Substitutions in a nanobody directed at Dirigent protein

The nanobody covers a surface of Dirigent protein formed by several beta strands and their adjoining loops, with a mixture of hydrophobic, polar and charged side chains. All structures and effects on binding are computed, not measured, and reflect how a structure predictor rates the interface.

Target sequence: MVKQYPHYLFAVNSGKESVQDENGNWTESQESVELVSMCREETNGRGSEVQVAGGTFYRFTSLIQLPKGASRVEVGTSVFVAGNADGSGVRVQGRVLKFDVGQIHSRLWI

Starting nanobody: QVQLVESGGALVQPGGSLRLSCAASGFTDILYTYRWYRQAPGKEREWVAGISGLDGDTKYEDSVKGRFTISRDDARNTVYLQMNSLKPEDTAVYYCAKIRLHVGRPPDYYWGQGTQVTVSS

A model of the two together, with the target as the first chain:
């Protein structure tokens, strides 16, 4: 069976400024990794560019196709795509350059 | 198995500099963060700085901003803490930690044994 979305997109939420725990210790906020959606990662073999907010064009590493209704990912968020749902088998990583919601699917460039 | 070995701790005078190293072995996955912590005598261990394995983003505790710099050398699987303008209150055992991130559950922490930094005239 050929899967339309054979890959998995994860968002990495960076730690923030120091926080004090219940024992009075200062720590950085915990980073977390969340599964966003199944996806299809397509490497930018042609070196195409994408126009981002403000009109600038950037060469992207990959285009990531997402099913309709997938949660939006903020521009600048650190993400990676893996072959497995547990996050193993990393294919690509980067920061989100652009996120577009389409009628059939959403698209994300990194 | 993840193993961390810190080095570079020494006795220095106020205003001096040191560079700590943390040689890591084990996972080569990008789902991790390196952090430096320190513990002064009679005090709780505190976070000092962190650097993400994914994107190299760095964060610092307020009292060390502008004086300390965390960096990494991926080829050597080593993380560094450059400490400048050292003060007596920086005296502590410094610990390197590798934090493995997991999808949907708390991270795992792996600790080194620590290296002593003493700032005294």
């Amino acid at each position: 069976m050929v899967k339309q979305y054979p890959h998995y997109l994860f968002a990495v939420n960076s730690g923030k400024e120091s926080v004090q725990d219940e024992n009075g210790n200062w720590t950085e906020s915990q980073e977390s990794v969340e599964l966003v959606s199944m996806c299809r990662e397509e490497t930018n073999g042609r070196g195409s560019e994408v126009q981002v907010a403000g009109g600038t064009f950037y060469r992207f590493t990959s285009l990531i196709q997402l099913p309709k209704g997938a949660s939006r990912v903020e521009v600048g968020t650190s993400v990676f795509v893996a072959g497995n749902a547990d996050g193993s088998g990393v294919r690509v990583q980067g920061r989100v350059l652009k996120f577009d919601v389409g009628q059939i699917h959403s698209r994300l460039w990194i | 198995q993840v193993q961390l070995v810190e080095s570079g701790g020494a006795l220095v005078q106020p205003g001096g500099s040191l560079r700590l190293s943390c040689a890591a072995s084990g996972f080569t996955d990008i789902l991790y963060t390196y952090r430096w912590y320190r513990q002064a005598p009679g005090k709780e261990r505190e976070w000092v700085a962190g650097i993400s394995g994914l994107d190299g983003d760095t964060k610092y505790e307020d009292s060390v901003k502008g004086r300390f710099t965390i960096s990494r050398d991926d080829a050597r699987n080593t993380v560094y803490l450059q400490m400048n303008s050292l003060k007596p209150e920086d005296t502590a055992v410094y610990y390197c930690a590798k934090i493995r991130l997991h999808v949907g559950r708390p991270p795992d922490y792996y600790w080194g044994q620590g290296t002593q930094v003493t700032v005294s005239s």

Numbering is sequential along each chain, not by an antibody scheme. Each variant is made from and compared with the template, the best design so far. The starting design has no reliable pose on the target, so its residues have no assignable contacts.

The first variant, D55Q+D57F+V103Q, removes two negative charges from CDR2 and makes a CDR3 valine polar. It scores below the template, and its placement remains uncertain.

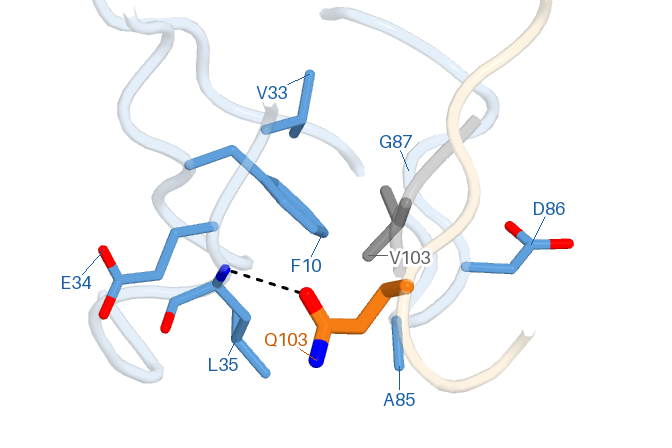
V103Q near target F10, V33 and D86, with the old side chain gray, the new one orange and target residues blue. Each close-up shows one of several predicted models, with close polar atoms joined by dashes; the description keeps to bonds found in a majority of the models.

R35H+V103L shortens a basic CDR1 side chain and enlarges the same CDR3 valine. The pair is predicted to be deleterious, with no dependable pose to show why.

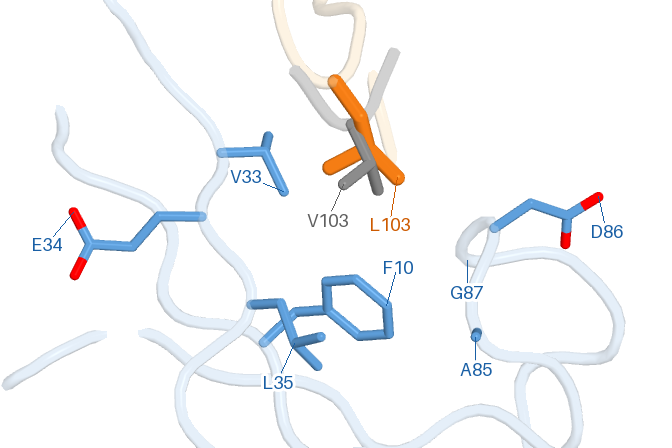
V103L with target residues including F10, V33 and D86.

L31D+V103K replaces hydrophobic residues in CDR1 and CDR3 with charged ones. It underperforms in silico. Lost nonpolar surface may contribute, although the preceding variant keeps position 103 hydrophobic and also falls short.

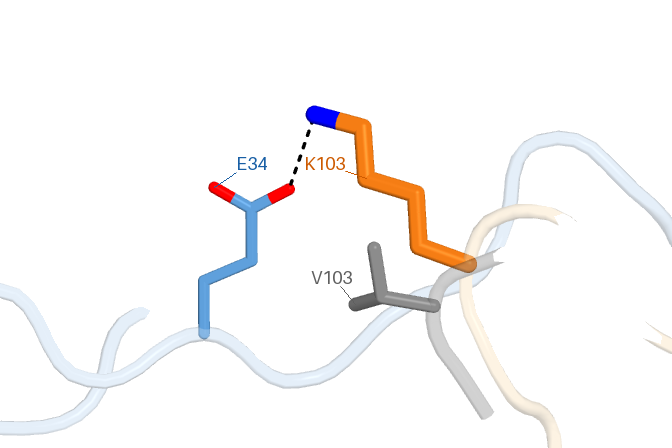
V103K near target E34, with the old binder laid onto the new pose.

T33A trims a CDR1 threonine to alanine, removing a hydroxyl. The substitution is predicted to be neutral, leaves the pose unresolved and is not kept.

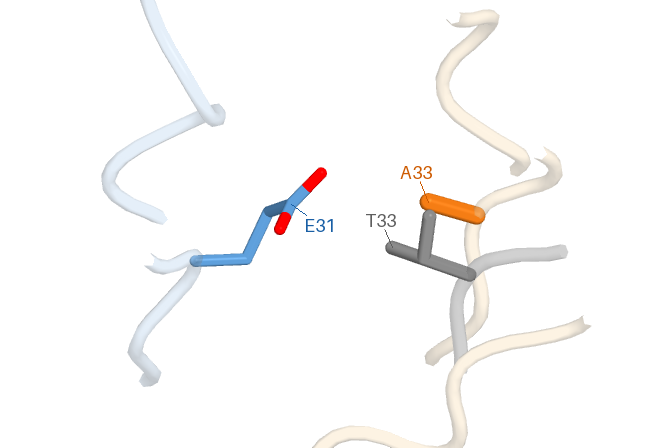
T33A beside target E31.

D29L+I30V+R35N removes two charges from CDR1 and shortens an isoleucine. Predicted binding is weaker, again without interpretable contacts, and the starting design remains the template.

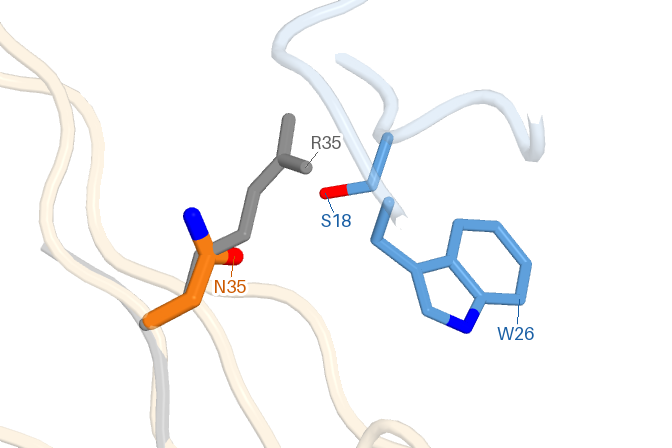
R35N near target S18 and W26, with the old binder laid onto the new pose.

D29F+H102I+Y109H puts an aromatic ring in CDR1 and alters two ring-bearing residues in CDR3. The combination is computed to be unfavorable and yields no settled orientation.

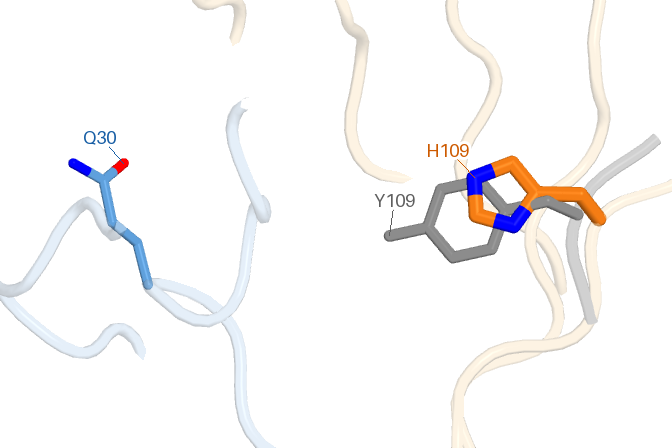
Y109H beside target Q30.

G50L+D57E gives a CDR2 glycine a branched side chain and lengthens an acid in the same loop. It scores above the starting design and becomes the template, now with a well-defined pose. Binder E57 hydrogen bonds to target S14 and forms a salt bridge with target R95, while L50 grazes S14. The longer acid may reach these partners more easily, and leucine may fill space beside them, but the two effects are not separated.

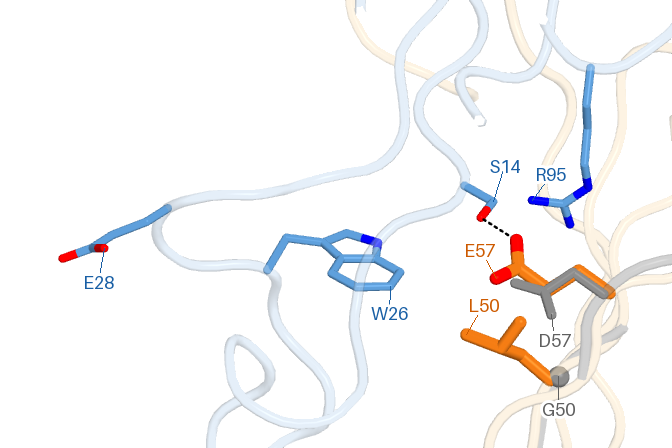
D57E and G50L with target S14, W26, E28 and R95.

Y32A+H102Y removes a CDR1 ring that has no persistent target contact and replaces a CDR3 histidine that brushes target V33. The variant scores far below the template. The pose becomes uncertain, which such sparse contacts do not explain.

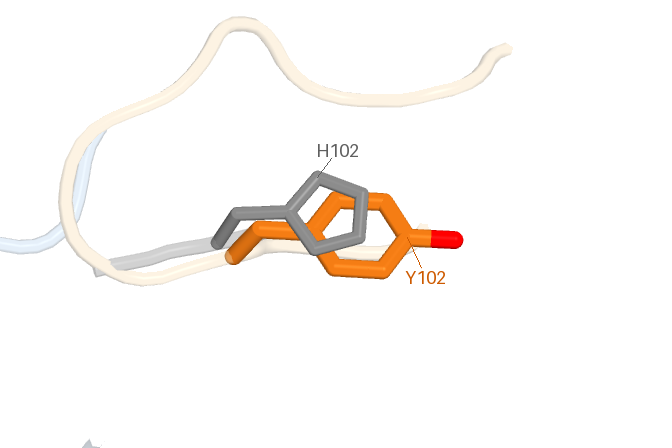
H102Y, with no target residue close enough to draw.

I99K+L101I changes two CDR3 residues: I99 lightly touches target E31, and L101 rests against target V33. Predicted binding is much weaker, and the pose is lost. Although lysine could in principle pair with E31, it may fit poorly here, or the beta-branched isoleucine may disturb packing at position 101.

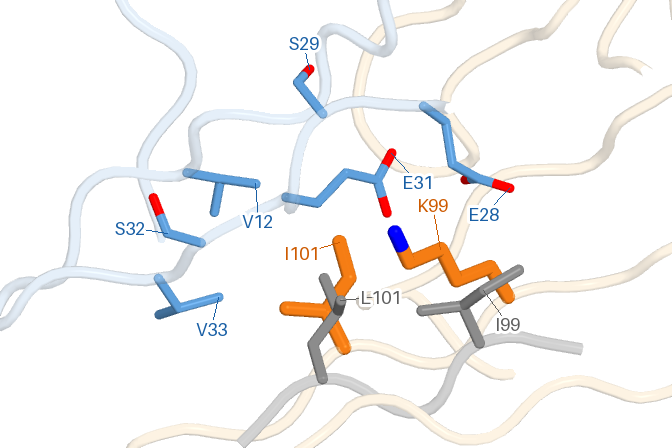
L101I and I99K with target residues including E31, S32 and V33.

D29S exchanges a CDR1 acid, which makes no lasting contact with the target, for a small neutral residue. It is predicted to be deleterious. The binder can no longer be placed reliably, for reasons the contacts do not reveal.

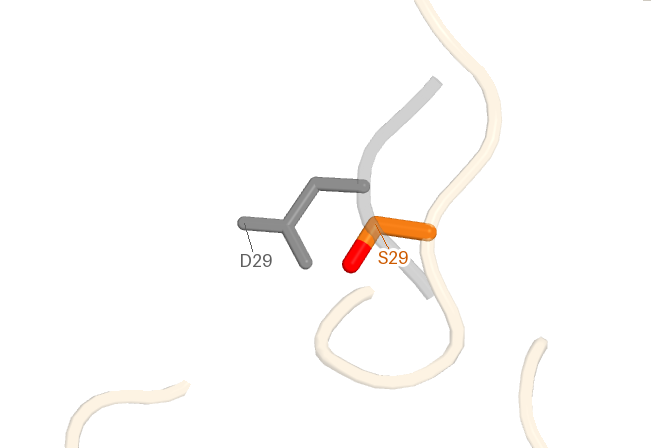
D29S, with no target residue within drawing range.

I99H+H102Y replaces the CDR3 residues that skim target E31 and V33, respectively. It outperforms the template in silico, and both substitutions are carried forward. H99 packs against E31 and hydrogen bonds to it, Y102 still only brushes V33, and binder R35 gains a hydrogen bond to the backbone of target S14. An imidazole offers both a flat packing face and a donor for a carboxylate, making H99 the likelier contributor, though it is not introduced alone.

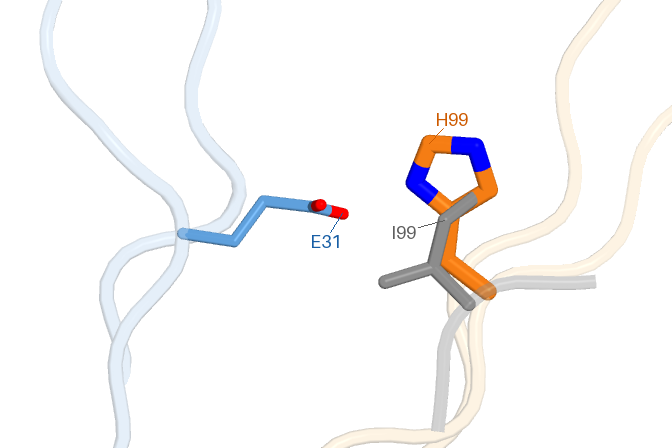
I99H beside target E31.

D29S+Y32A+G53V reduces two CDR1 side chains and replaces a CDR2 glycine, all at positions without consistent target contact. The set is computed to be favorable and becomes the template. The new residues make no consistent contact either, so any effect is presumably indirect, perhaps through loop shape. D29S is deleterious alone on an earlier template, which suggests that its effect depends on context or is outweighed here.

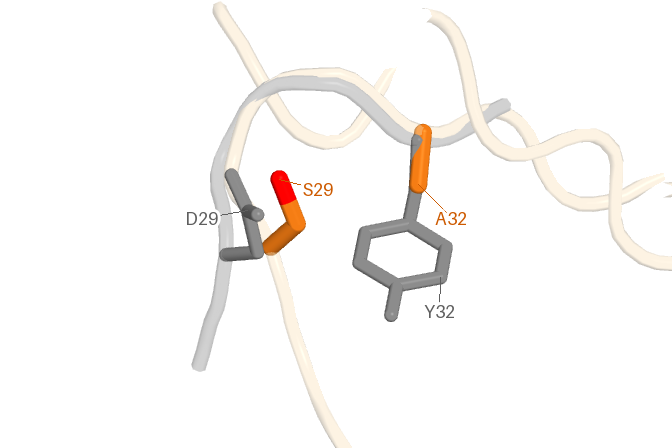
D29S and Y32A, with no target residue near enough to show.

H99Q puts a flexible amide in place of the ring that packs against and hydrogen bonds to target E31. Predicted binding is far weaker, and no reliable pose remains. Glutamine can also donate hydrogen bonds, so this isolated change suggests that the ring's shape or rigidity matters beyond polarity.

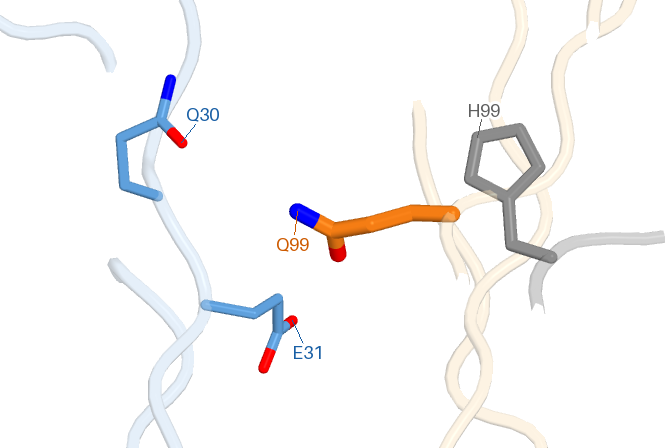
H99Q with target Q30 and E31.

L50G+H99V removes the leucine that now lies against target S14 and K16 and swaps the histidine facing target E31 for valine. The variant underperforms by a wide margin in silico and has no defined pose. Losing packing and a hydrogen bond at once is a plausible cause, but the share of each substitution is unknown.

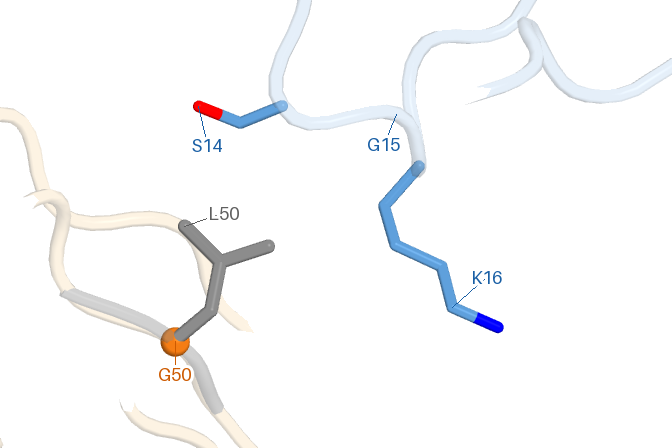
L50G near target S14, G15 and K16, with the variant laid onto the earlier design's pose.

S52A+L54F+H99S alters a CDR2 serine that grazes target S14, a CDR2 leucine nestled against target V12 and Q93, and the histidine bonded to target E31. It is predicted to be strongly deleterious, and the orientation becomes uncertain. Given the H99Q result, losing the histidine may suffice, so the variant says little about A52 or F54.

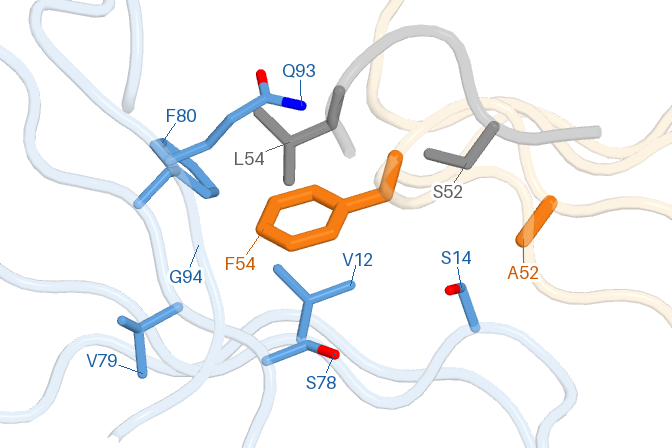
L54F and S52A with target residues including V12, S14, F80 and Q93.

R100I replaces a CDR3 arginine that has no stable target contact with a branched hydrophobic residue. It scores above the template and is kept. I100 makes no stable contact either, but the interface shifts elsewhere. Binder I30 now packs against target F80, binder L101 meets target S32, and binder L54 gains a backbone hydrogen bond to target Q93, while binder P107 loses its packing against target E31. A change in CDR3 conformation or charge may let the nanobody seat differently.

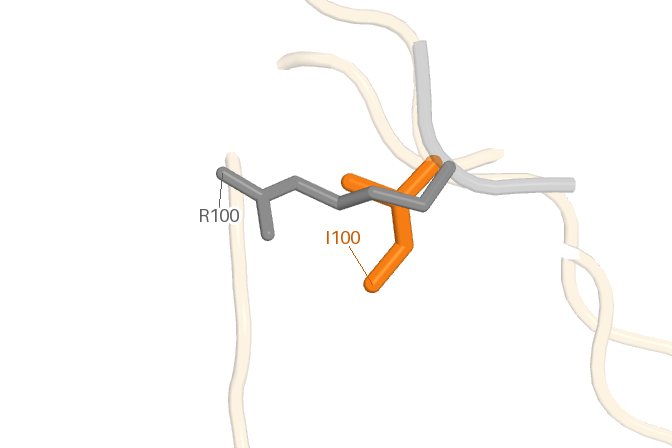
R100I, with no target residue close enough to draw.

The best design is therefore D29S+Y32A+G50L+G53V+D57E+I99H+R100I+H102Y. It scores far above the starting nanobody, and its interface is predicted with confidence.

Final sequence: QVQLVESGGALVQPGGSLRLSCAASGFTSILATYRWYRQAPGKEREWVALISVLDGETKYEDSVKGRFTISRDDARNTVYLQMNSLKPEDTAVYYCAKHILYVGRPPDYYWGQGTQVTVSS

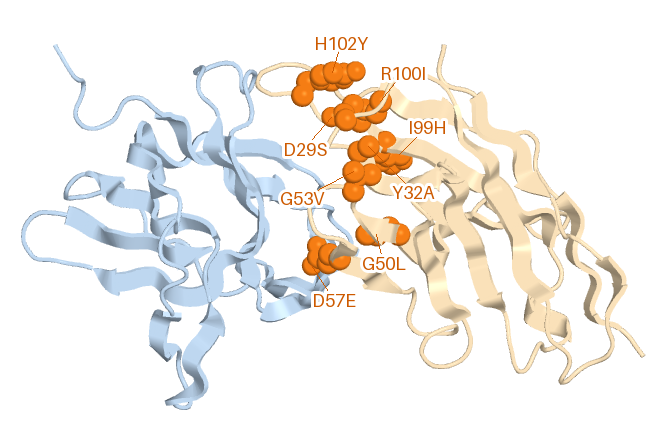
The final complex, with the target pale blue, the binder pale orange and side chains that differ from the start as orange spheres.

The predictions favor a binder that surrounds target E31 with polar partners: a histidine at 99, a salt bridge from R35 and a hydrogen bond from Y109. Along target S14 to E17, they favor leucine at 50 together with glutamate at 57, supported by binder W47 against K16 and by binder K59, which hydrogen bonds to S14 and G15 and pairs with E17. In the final model, binder D55 supplies the salt bridge to target R95. E57 packs against that arginine and keeps its bond to S14, although it lies near the like charge of target E17.

Aliphatic side chains cover the more hydrophobic part of the site. Binder I30, L31 and L54 gather on target F80, binder L101 lies against target E31 and S32, and binder V103 meets target F10, V33 and D86. These roles rest mainly on modelled contacts, since none of these positions is changed alone. Outside the direct contacts, isoleucine is preferred to arginine at 100.

The clearest thing to avoid is replacing H99, even with another hydrogen bond donor. With less certainty, because the substitutions come in groups, the predictions also disfavor lysine at 99, glycine at 50 and replacement of L31 or V103.